Side-chain changes in a nanobody modelled against a HIT domain-containing protein

Target, a HIT domain-containing protein from the Microgenomates group: MVKDCIFCQEIEDIKHNKIDPFFVTELKTGYVSLGHNQYYRGYCLFISKIHASELHKLDSEFKKQFLIEMALVGEVIHTSFQPKKINIELLGNSHPHLHWHIIPRYKHDILPKIPVWNNSEFLKNKKRPSESQLNSLKKVLLYGFDTILKG

Starting nanobody, numbered sequentially like the target: QVQLQESGGGLVQAGDSLRLSCAASGRTDIILTMGWFRQAPGKEREFVAASLVLPRYADSVKGRFTISRNNAKNTVYLQMNSLKPEDTAVYYCVALNFTLRSGGIRVSQVDYWGQGTQVTVSS

Folding the sequences together gives this model.
Amino acid sequence: MVKDCIFCQEIEDIKHNKIDPFFVTELKTGYVSLGHNQYYRGYCLFISKIHASELHKLDSEFKKQFLIEMALVGEVIHTSFQPKKINIELLGNSHPHLHWHIIPRYKHDILPKIPVWNNSEFLKNKKRPSESQLNSLKKVLLYGFDTILKG
Amino acid sequence: QVQLQESGGGLVQAGDSLRLSCAASGRTDIILTMGWFRQAPGKEREFVAASLVLPRYADSVKGRFTISRNNAKNTVYLQMNSLKPEDTAVYYCVALNFTLRSGGIRVSQVDYWGQGTQVTVSS
């Protein structure tokens, strides 16, 4: 467990089964959580179970599964929310523990052709969902996982 | 509320298979996790399985039991293969109004219980 890593702490909270209304599901290589800012409805994080700063530092088999599962999360979000485009971003300058931002982009979004991090409304006008809205988002995502993994 | 209706219990011989079903009704919109517990005579209720994207199982049933879910029907299934006399119990369908994050379901976490269905495995 890496001290001062917010994602390592989140993983420890998961192991202790602390309630988190943003948690969606565990996969083989990581955890899916809803982003706290739902300005882009259905925005999720896919957080690696392994603390590593770069993809190339991962064990080969884990890395392959991690990439496949990232693509799976993207597909589930696309099926669930029917956006115009999915943005999938591996950044980590502030928090190097590997995590994907998986962000649906909609036809009527403000500034739909620029990176989400250049949209000042996303950054300033945070859309924190209610518990009821979170439960609805989670139900839709969980149904999506079930459907795609069954097929 | 939520009502949980189990079916599929019965009397079978060791080595046989059974399939349990549990249909949820009422406020199914609030259900985020479904699963199974069991209670053998004179024992406490024990976790059996949870229906998640990666399903969870008690060690005693891993490899023999398979949990599955039909979200459109709000129904969860427990396929029980290679049954042993030790599997004899009342099997309870359970539901949670949150997503189980780690491990199995603890009794204190259960929001809704079914009435139970008897499974008896003879030698």

All structures and effects on binding described here are computed estimates, and none has been measured.

Round 1. L100G+Q109N alters two CDR3 residues that graze the target, L100 at N17 and F23, and Q109 at N17. The variant is predicted to bind far worse than the starting design, which remains the template (the best design so far). No reliable pose emerges. Glycine may loosen the loop, but neither change is tested alone.

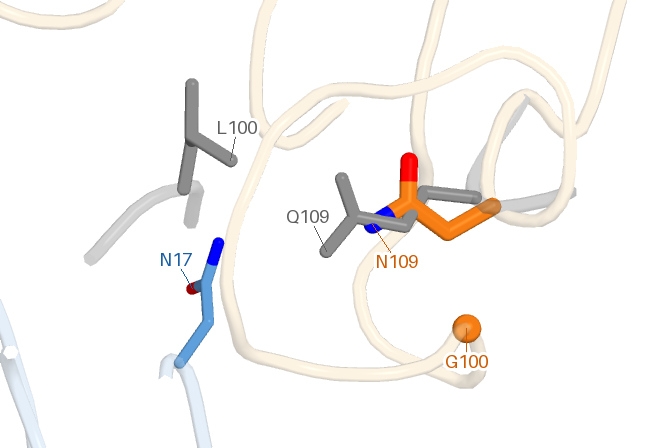
L100G+Q109N laid onto the template's pose near target N17, with old side chains in gray, new ones in orange and target residues in blue. In every panel, a dashed line is a polar contact in that particular model; some don't hold up in repeat predictions, and the text doesn't count them.

Round 2. T99G+R106H, also in CDR3, replaces a threonine resting on target F23 and an arginine that brushes target N17. Introducing the pair greatly weakens predicted binding, and the template stands. The binder's placement becomes uncertain. Removing the side chain against F23 is a plausible cause, although R106H may contribute.

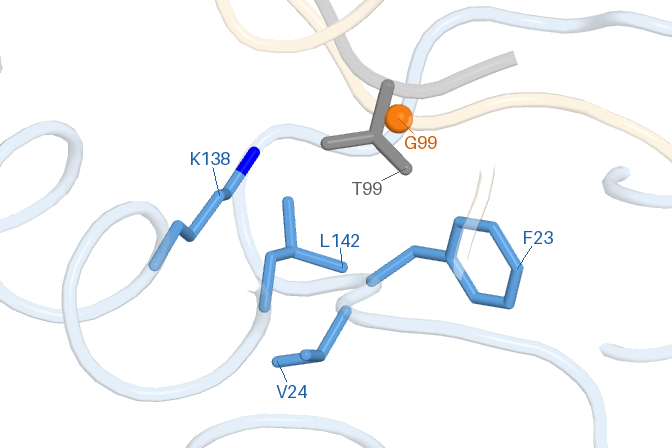
T99G near target F23, V24, K138 and L142.

Round 3. S102N changes a CDR3 serine that lies against target I14 and K15 and hydrogen-bonds through its backbone to target N17. Computed binding is weaker, so serine stays. Asparagine keeps the backbone bond and adds one to the target K15 backbone, but leaves I14. The small serine probably fits more closely.

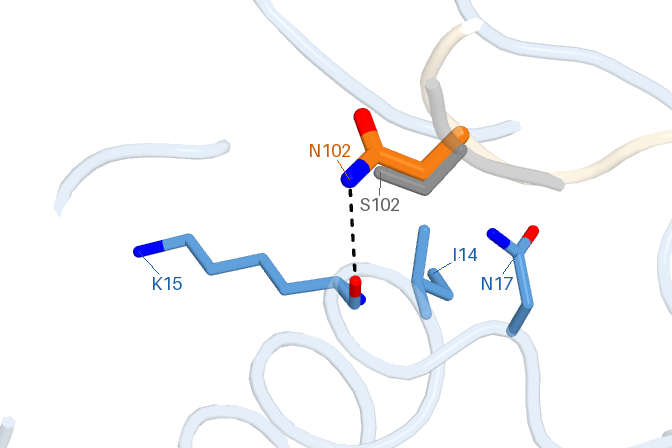
S102N with target I14, K15 and N17.

Round 4. I31V+L32S affects CDR1, where I31 makes a backbone hydrogen bond to target K139 and L32 lies against target N135 and K139. Binding should weaken sharply, and the pair is dropped. The complex cannot be modelled with confidence. Valine retains the backbone group, whereas serine gives up leucine's nonpolar surface, making L32S the likelier cause.

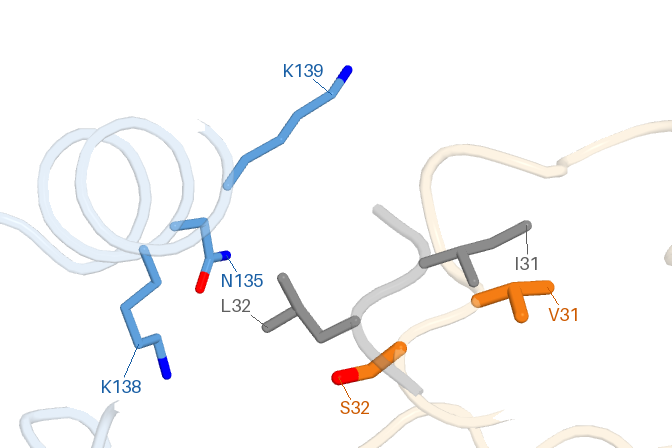
I31V+L32S with target N135, K138 and K139.

Round 5. L54F+F98R replaces a CDR2 leucine lying on target E26, L27 and K28, and a CDR3 phenylalanine with no lasting contact. The variant is predicted to be a better binder and becomes the template. F54 leaves E26 and reaches target L149, while R98 meets target I19. Binder T99 gains contact with target V24 and a hydrogen bond to the target F23 backbone. Binder R56 loses its salt bridge to target E26, and binder R101 releases target K18 and D20. Broader nonpolar packing and a reseated CDR3 may outweigh these losses, though the two changes cannot be separated here.

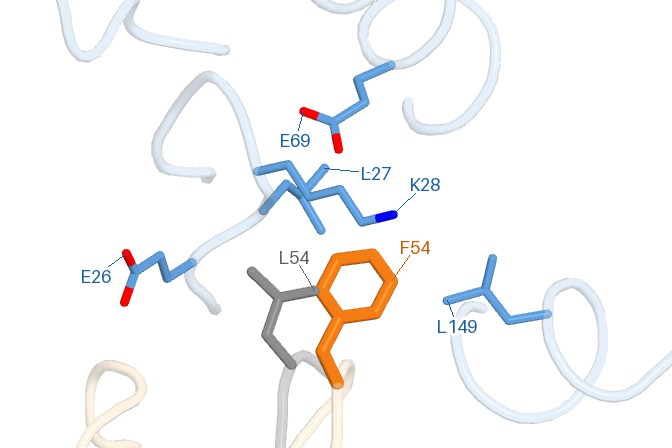
L54F with target E26, L27, K28, E69 and L149.

Round 6. L32I+L100I exchanges two leucines for their isomer, with L32 now lying against target K138 and K139 and L100 skimming target F23. Predicted binding falls steeply, and the template is retained. No dependable pose is found. Isoleucine branches closer to the backbone, which could spoil the fit at either site.

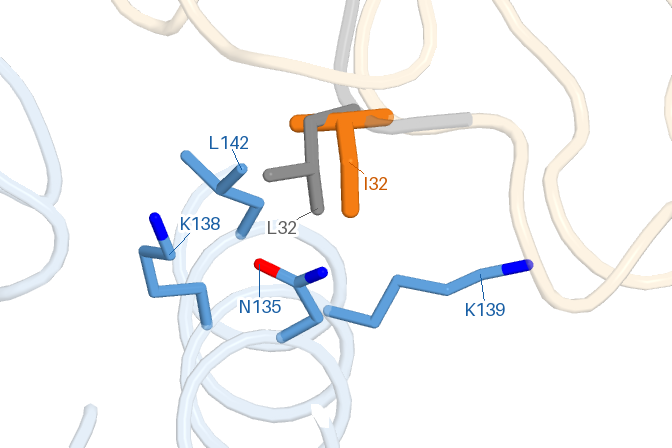
L32I near target N135, K138, K139 and L142.

Round 7. L32Y alone replaces the CDR1 leucine against target K138 and K139. Computed binding is much weaker, so leucine stays. The binder again lacks a credible placement. This single change shows that position 32 is sensitive, perhaps because a rigid ring cannot settle against the target helix as leucine does.

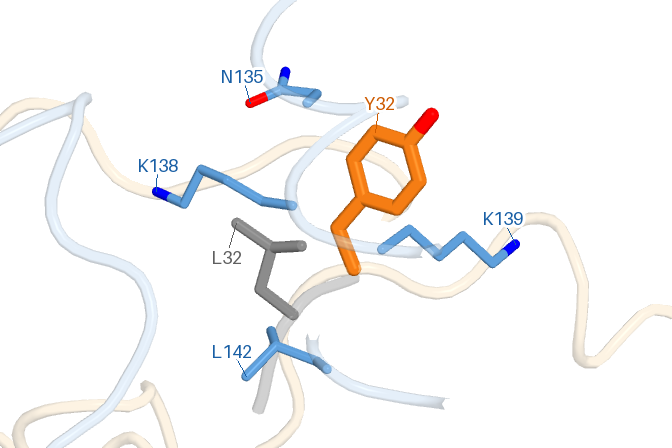
L32Y near target N135, K138, K139 and L142.

Round 8. L32V+T99A shortens both the leucine on target K138 and K139 and the threonine that touches target F23 and V24 and bonds to the F23 backbone. The hold on the target should weaken greatly, and neither change is kept. The pose is unresolved. Both substitutions remove contact surface and alanine lacks a hydroxyl, so either could be responsible.

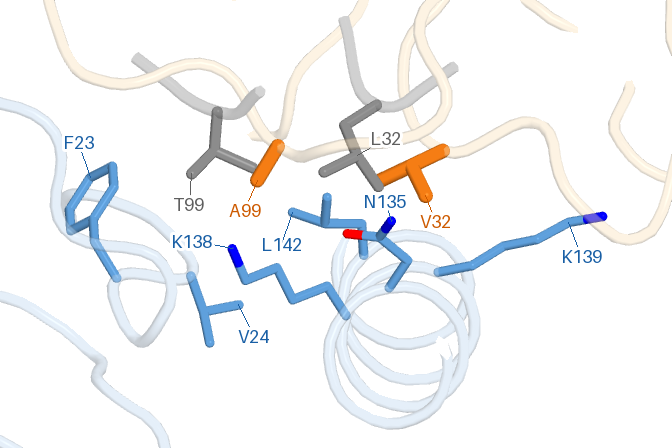
L32V+T99A near target F23, V24, K138 and K139.

Round 9. R98W replaces the CDR3 arginine resting on target I19. The variant is predicted to bind far worse than the template and is set aside. Tryptophan only grazes target N17, and binder T99 loses target V24 and its bond to the F23 backbone. Binder R56 and R101 recover the contacts lost in round 5. This return to the pattern seen with F98 suggests that arginine seats CDR3 in a way these aromatic residues do not.

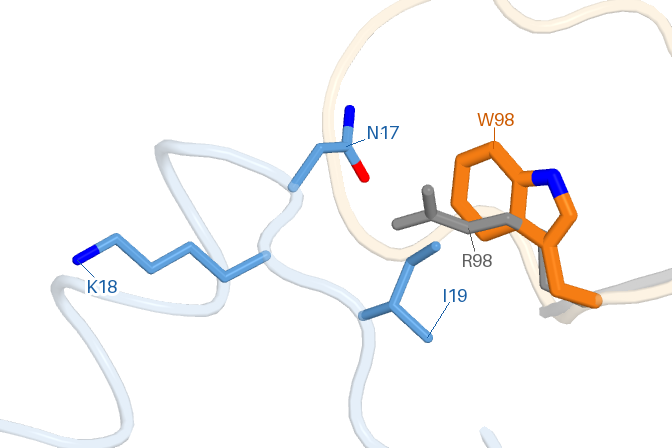
R98W with target N17, K18 and I19.

Round 10. L32Y+L100K changes the leucine against target K138 and K139 together with the leucine that brushes target F23. Introducing both severely weakens predicted binding, leaving the template in place. No trustworthy pose results. L32Y does this by itself in round 7, so little can be learned about lysine at position 100.

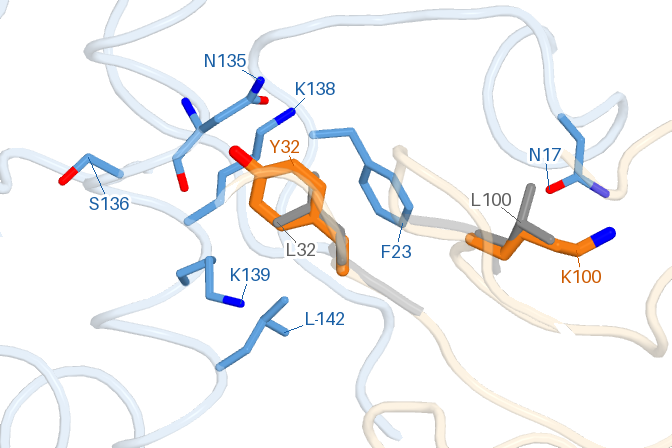
L32Y+L100K laid onto the template's pose near target N17, F23, K138 and K139.

Round 11. R106I replaces a CDR3 arginine in marginal contact with target N17. Computed binding is essentially unaltered, and the template keeps arginine. Isoleucine makes no persistent contact, which suggests that the positive charge here adds little.

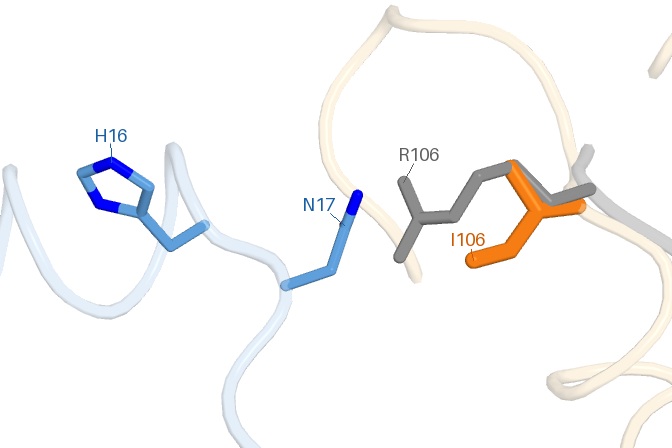
R106I near target H16 and N17.

Round 12. T28Y+T99Q replaces CDR1 T28, whose backbone bonds to target K139, and CDR3 T99, which touches target F23 and V24 and bonds to the F23 backbone. Binding should be much weaker, and both threonines stay. Y28 only skims K139, while Q99 shifts to target L142. Losing a hydrogen bond at each site probably explains the decline, in unknown shares.

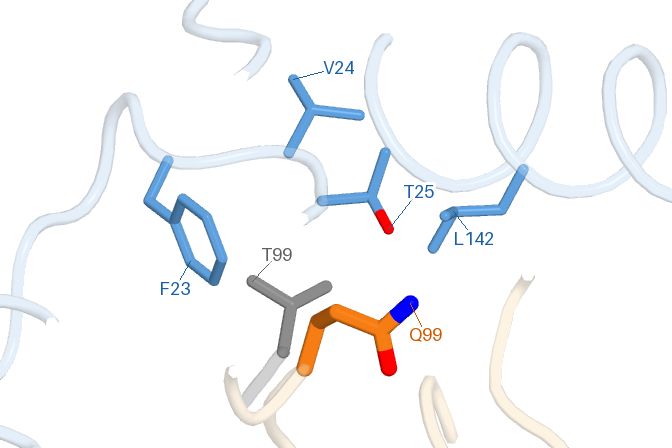
T99Q with target F23, V24, T25 and L142.

Round 13. L100I+Q109E alters two CDR3 residues in light contact with target F23 and N17, respectively. The variant is predicted to bind better and becomes the template. E109 hydrogen-bonds to N17, I100 grazes N17 and F23, and binder S102 gains contact with target E26. A carboxylate is a good acceptor for the asparagine amide and may supply the gain, although it is not tested alone. That I100 is tolerated here points to L32I as the problem in round 6.

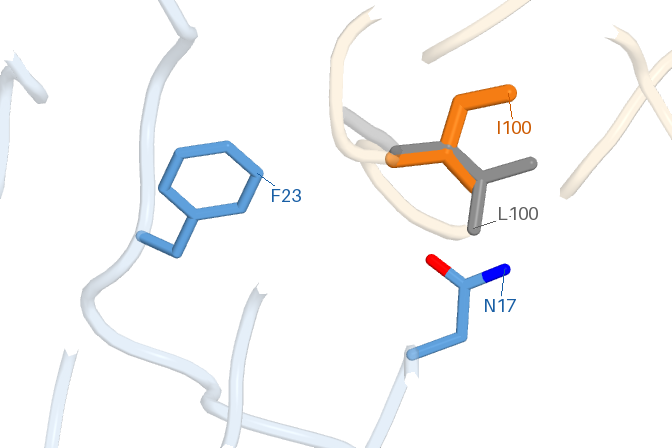
L100I with target N17 and F23.

Round 14. V53T+R101F replaces a CDR2 valine against target T25, L27 and F145, and a CDR3 arginine against target I14, K15 and N17. Introducing the pair weakens predicted binding, so the template holds. T53 keeps its neighbours and adds a hydrogen bond to T25, while F101 trades N17 for target E26 and Y31. Binder T99 gains target L142 and binder S102 loses E26. The cost may come from placing a hydroxyl beside nonpolar residues or from leaving N17.

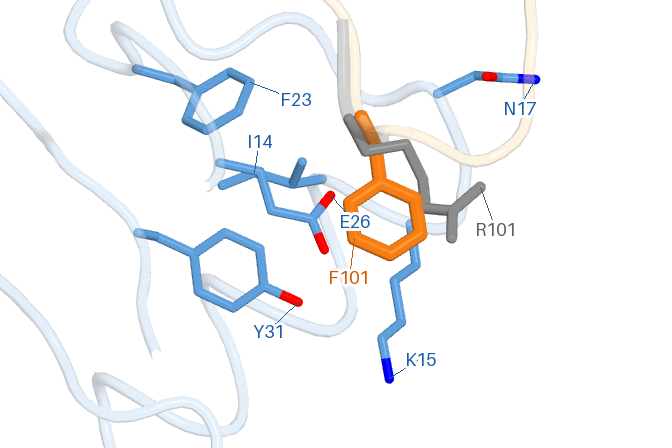
R101F with target I14, K15, N17, F23, E26 and Y31.

Round 15. R56W replaces a CDR2 arginine that has no stable target contact in the template. Computed binding is tighter, and this variant becomes the template. Tryptophan makes no stable contact either, though binder R101 gains a backbone hydrogen bond to target N17. The effect appears indirect, and the contacts do not reveal how it arises.

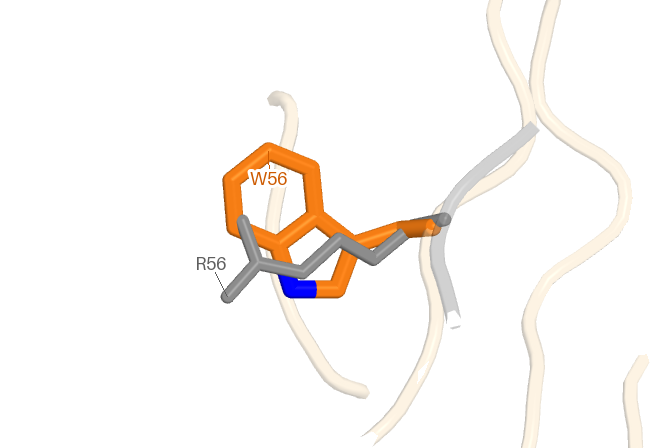
R56W, with no target residue close enough to be drawn.

Round 16. T99Y+E109Y puts tyrosines in place of the CDR3 residues that hydrogen-bond to the target F23 backbone and to target N17. Binding should weaken drastically, and the pair is discarded. The model finds no convincing pose. The bulky rings probably cannot reproduce these close polar contacts, though either change might suffice.

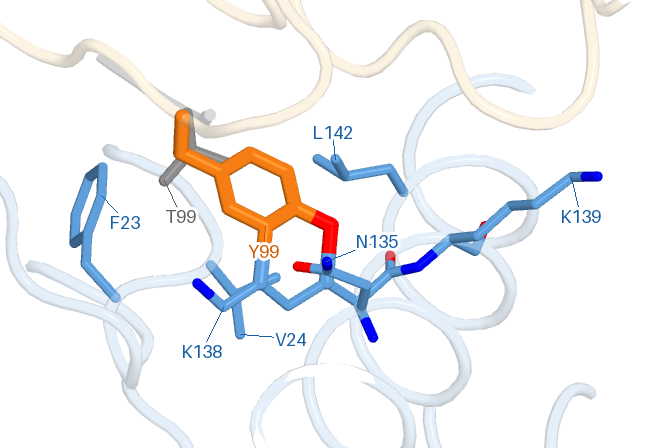
T99Y near target F23, V24, K138 and L142.

Round 17. R106Y+E109I replaces the arginine skimming target H16 and N17 and the glutamate bonded to N17. The variant is predicted to be a far poorer binder, and the template is unchanged. Y106 rests on N17 and binder S102 gains a hydrogen bond to target E26, but I109 has no lasting contact, and binder I100 and R101 both lose N17. Since position 106 tolerates isoleucine in round 11, losing the glutamate is the likelier cause, although tyrosine may contribute.

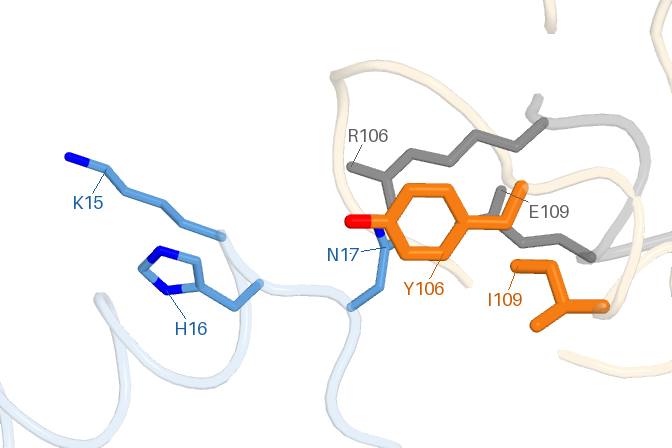
R106Y+E109I with target K15, H16 and N17.

The best design is that of round 15, carrying L54F+R56W+F98R+L100I+Q109E. It has a confidently modelled interface and is predicted to bind far better than the starting nanobody.

Its sequence is: QVQLQESGGGLVQAGDSLRLSCAASGRTDIILTMGWFRQAPGKEREFVAASLVFPWYADSVKGRFTISRNNAKNTVYLQMNSLKPEDTAVYYCVALNRTIRSGGIRVSEVDYWGQGTQVTVSS

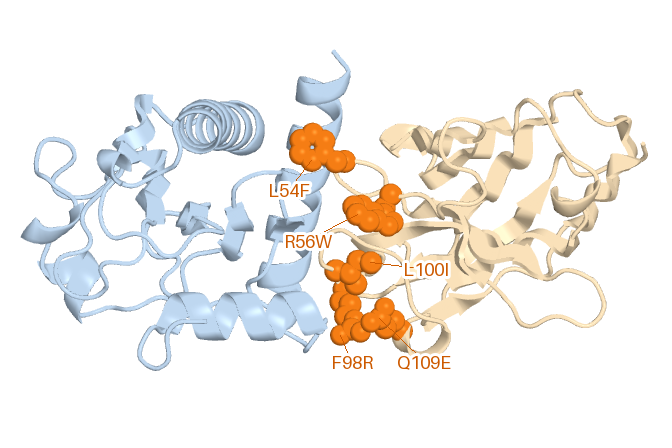
The final complex, with the target in pale blue, the binder in pale orange and side chains that differ from the start as orange spheres.

The predictions favor a binder that engages three regions of this target. Along the helix bearing target K138 and K139, they favor leucine at binder position 32, flanked by backbone hydrogen bonds from T28 and I31. Framework N71 bonds to target D146 further along, though it is never varied. Over target L27, F145 and L149, they favor nonpolar CDR2 side chains, V53 and F54. Across target I14 to E26, they favor a largely polar CDR3, with arginine at 98, a compact hydrogen-bonding threonine at 99 and a small serine at 102. Binder I100, R101 and an acidic E109 gather around target N17. Tryptophan at binder position 56 is favored without direct contact, and position 106 accepts isoleucine.

The predictions disfavor tyrosine at binder position 32, tryptophan at 98 and asparagine at 102. Every variant that replaces L32, T99 or E109 is predicted to bind far worse, although most of that evidence comes from paired changes. A new hydrogen bond does not by itself improve predicted binding when established contacts are lost with it.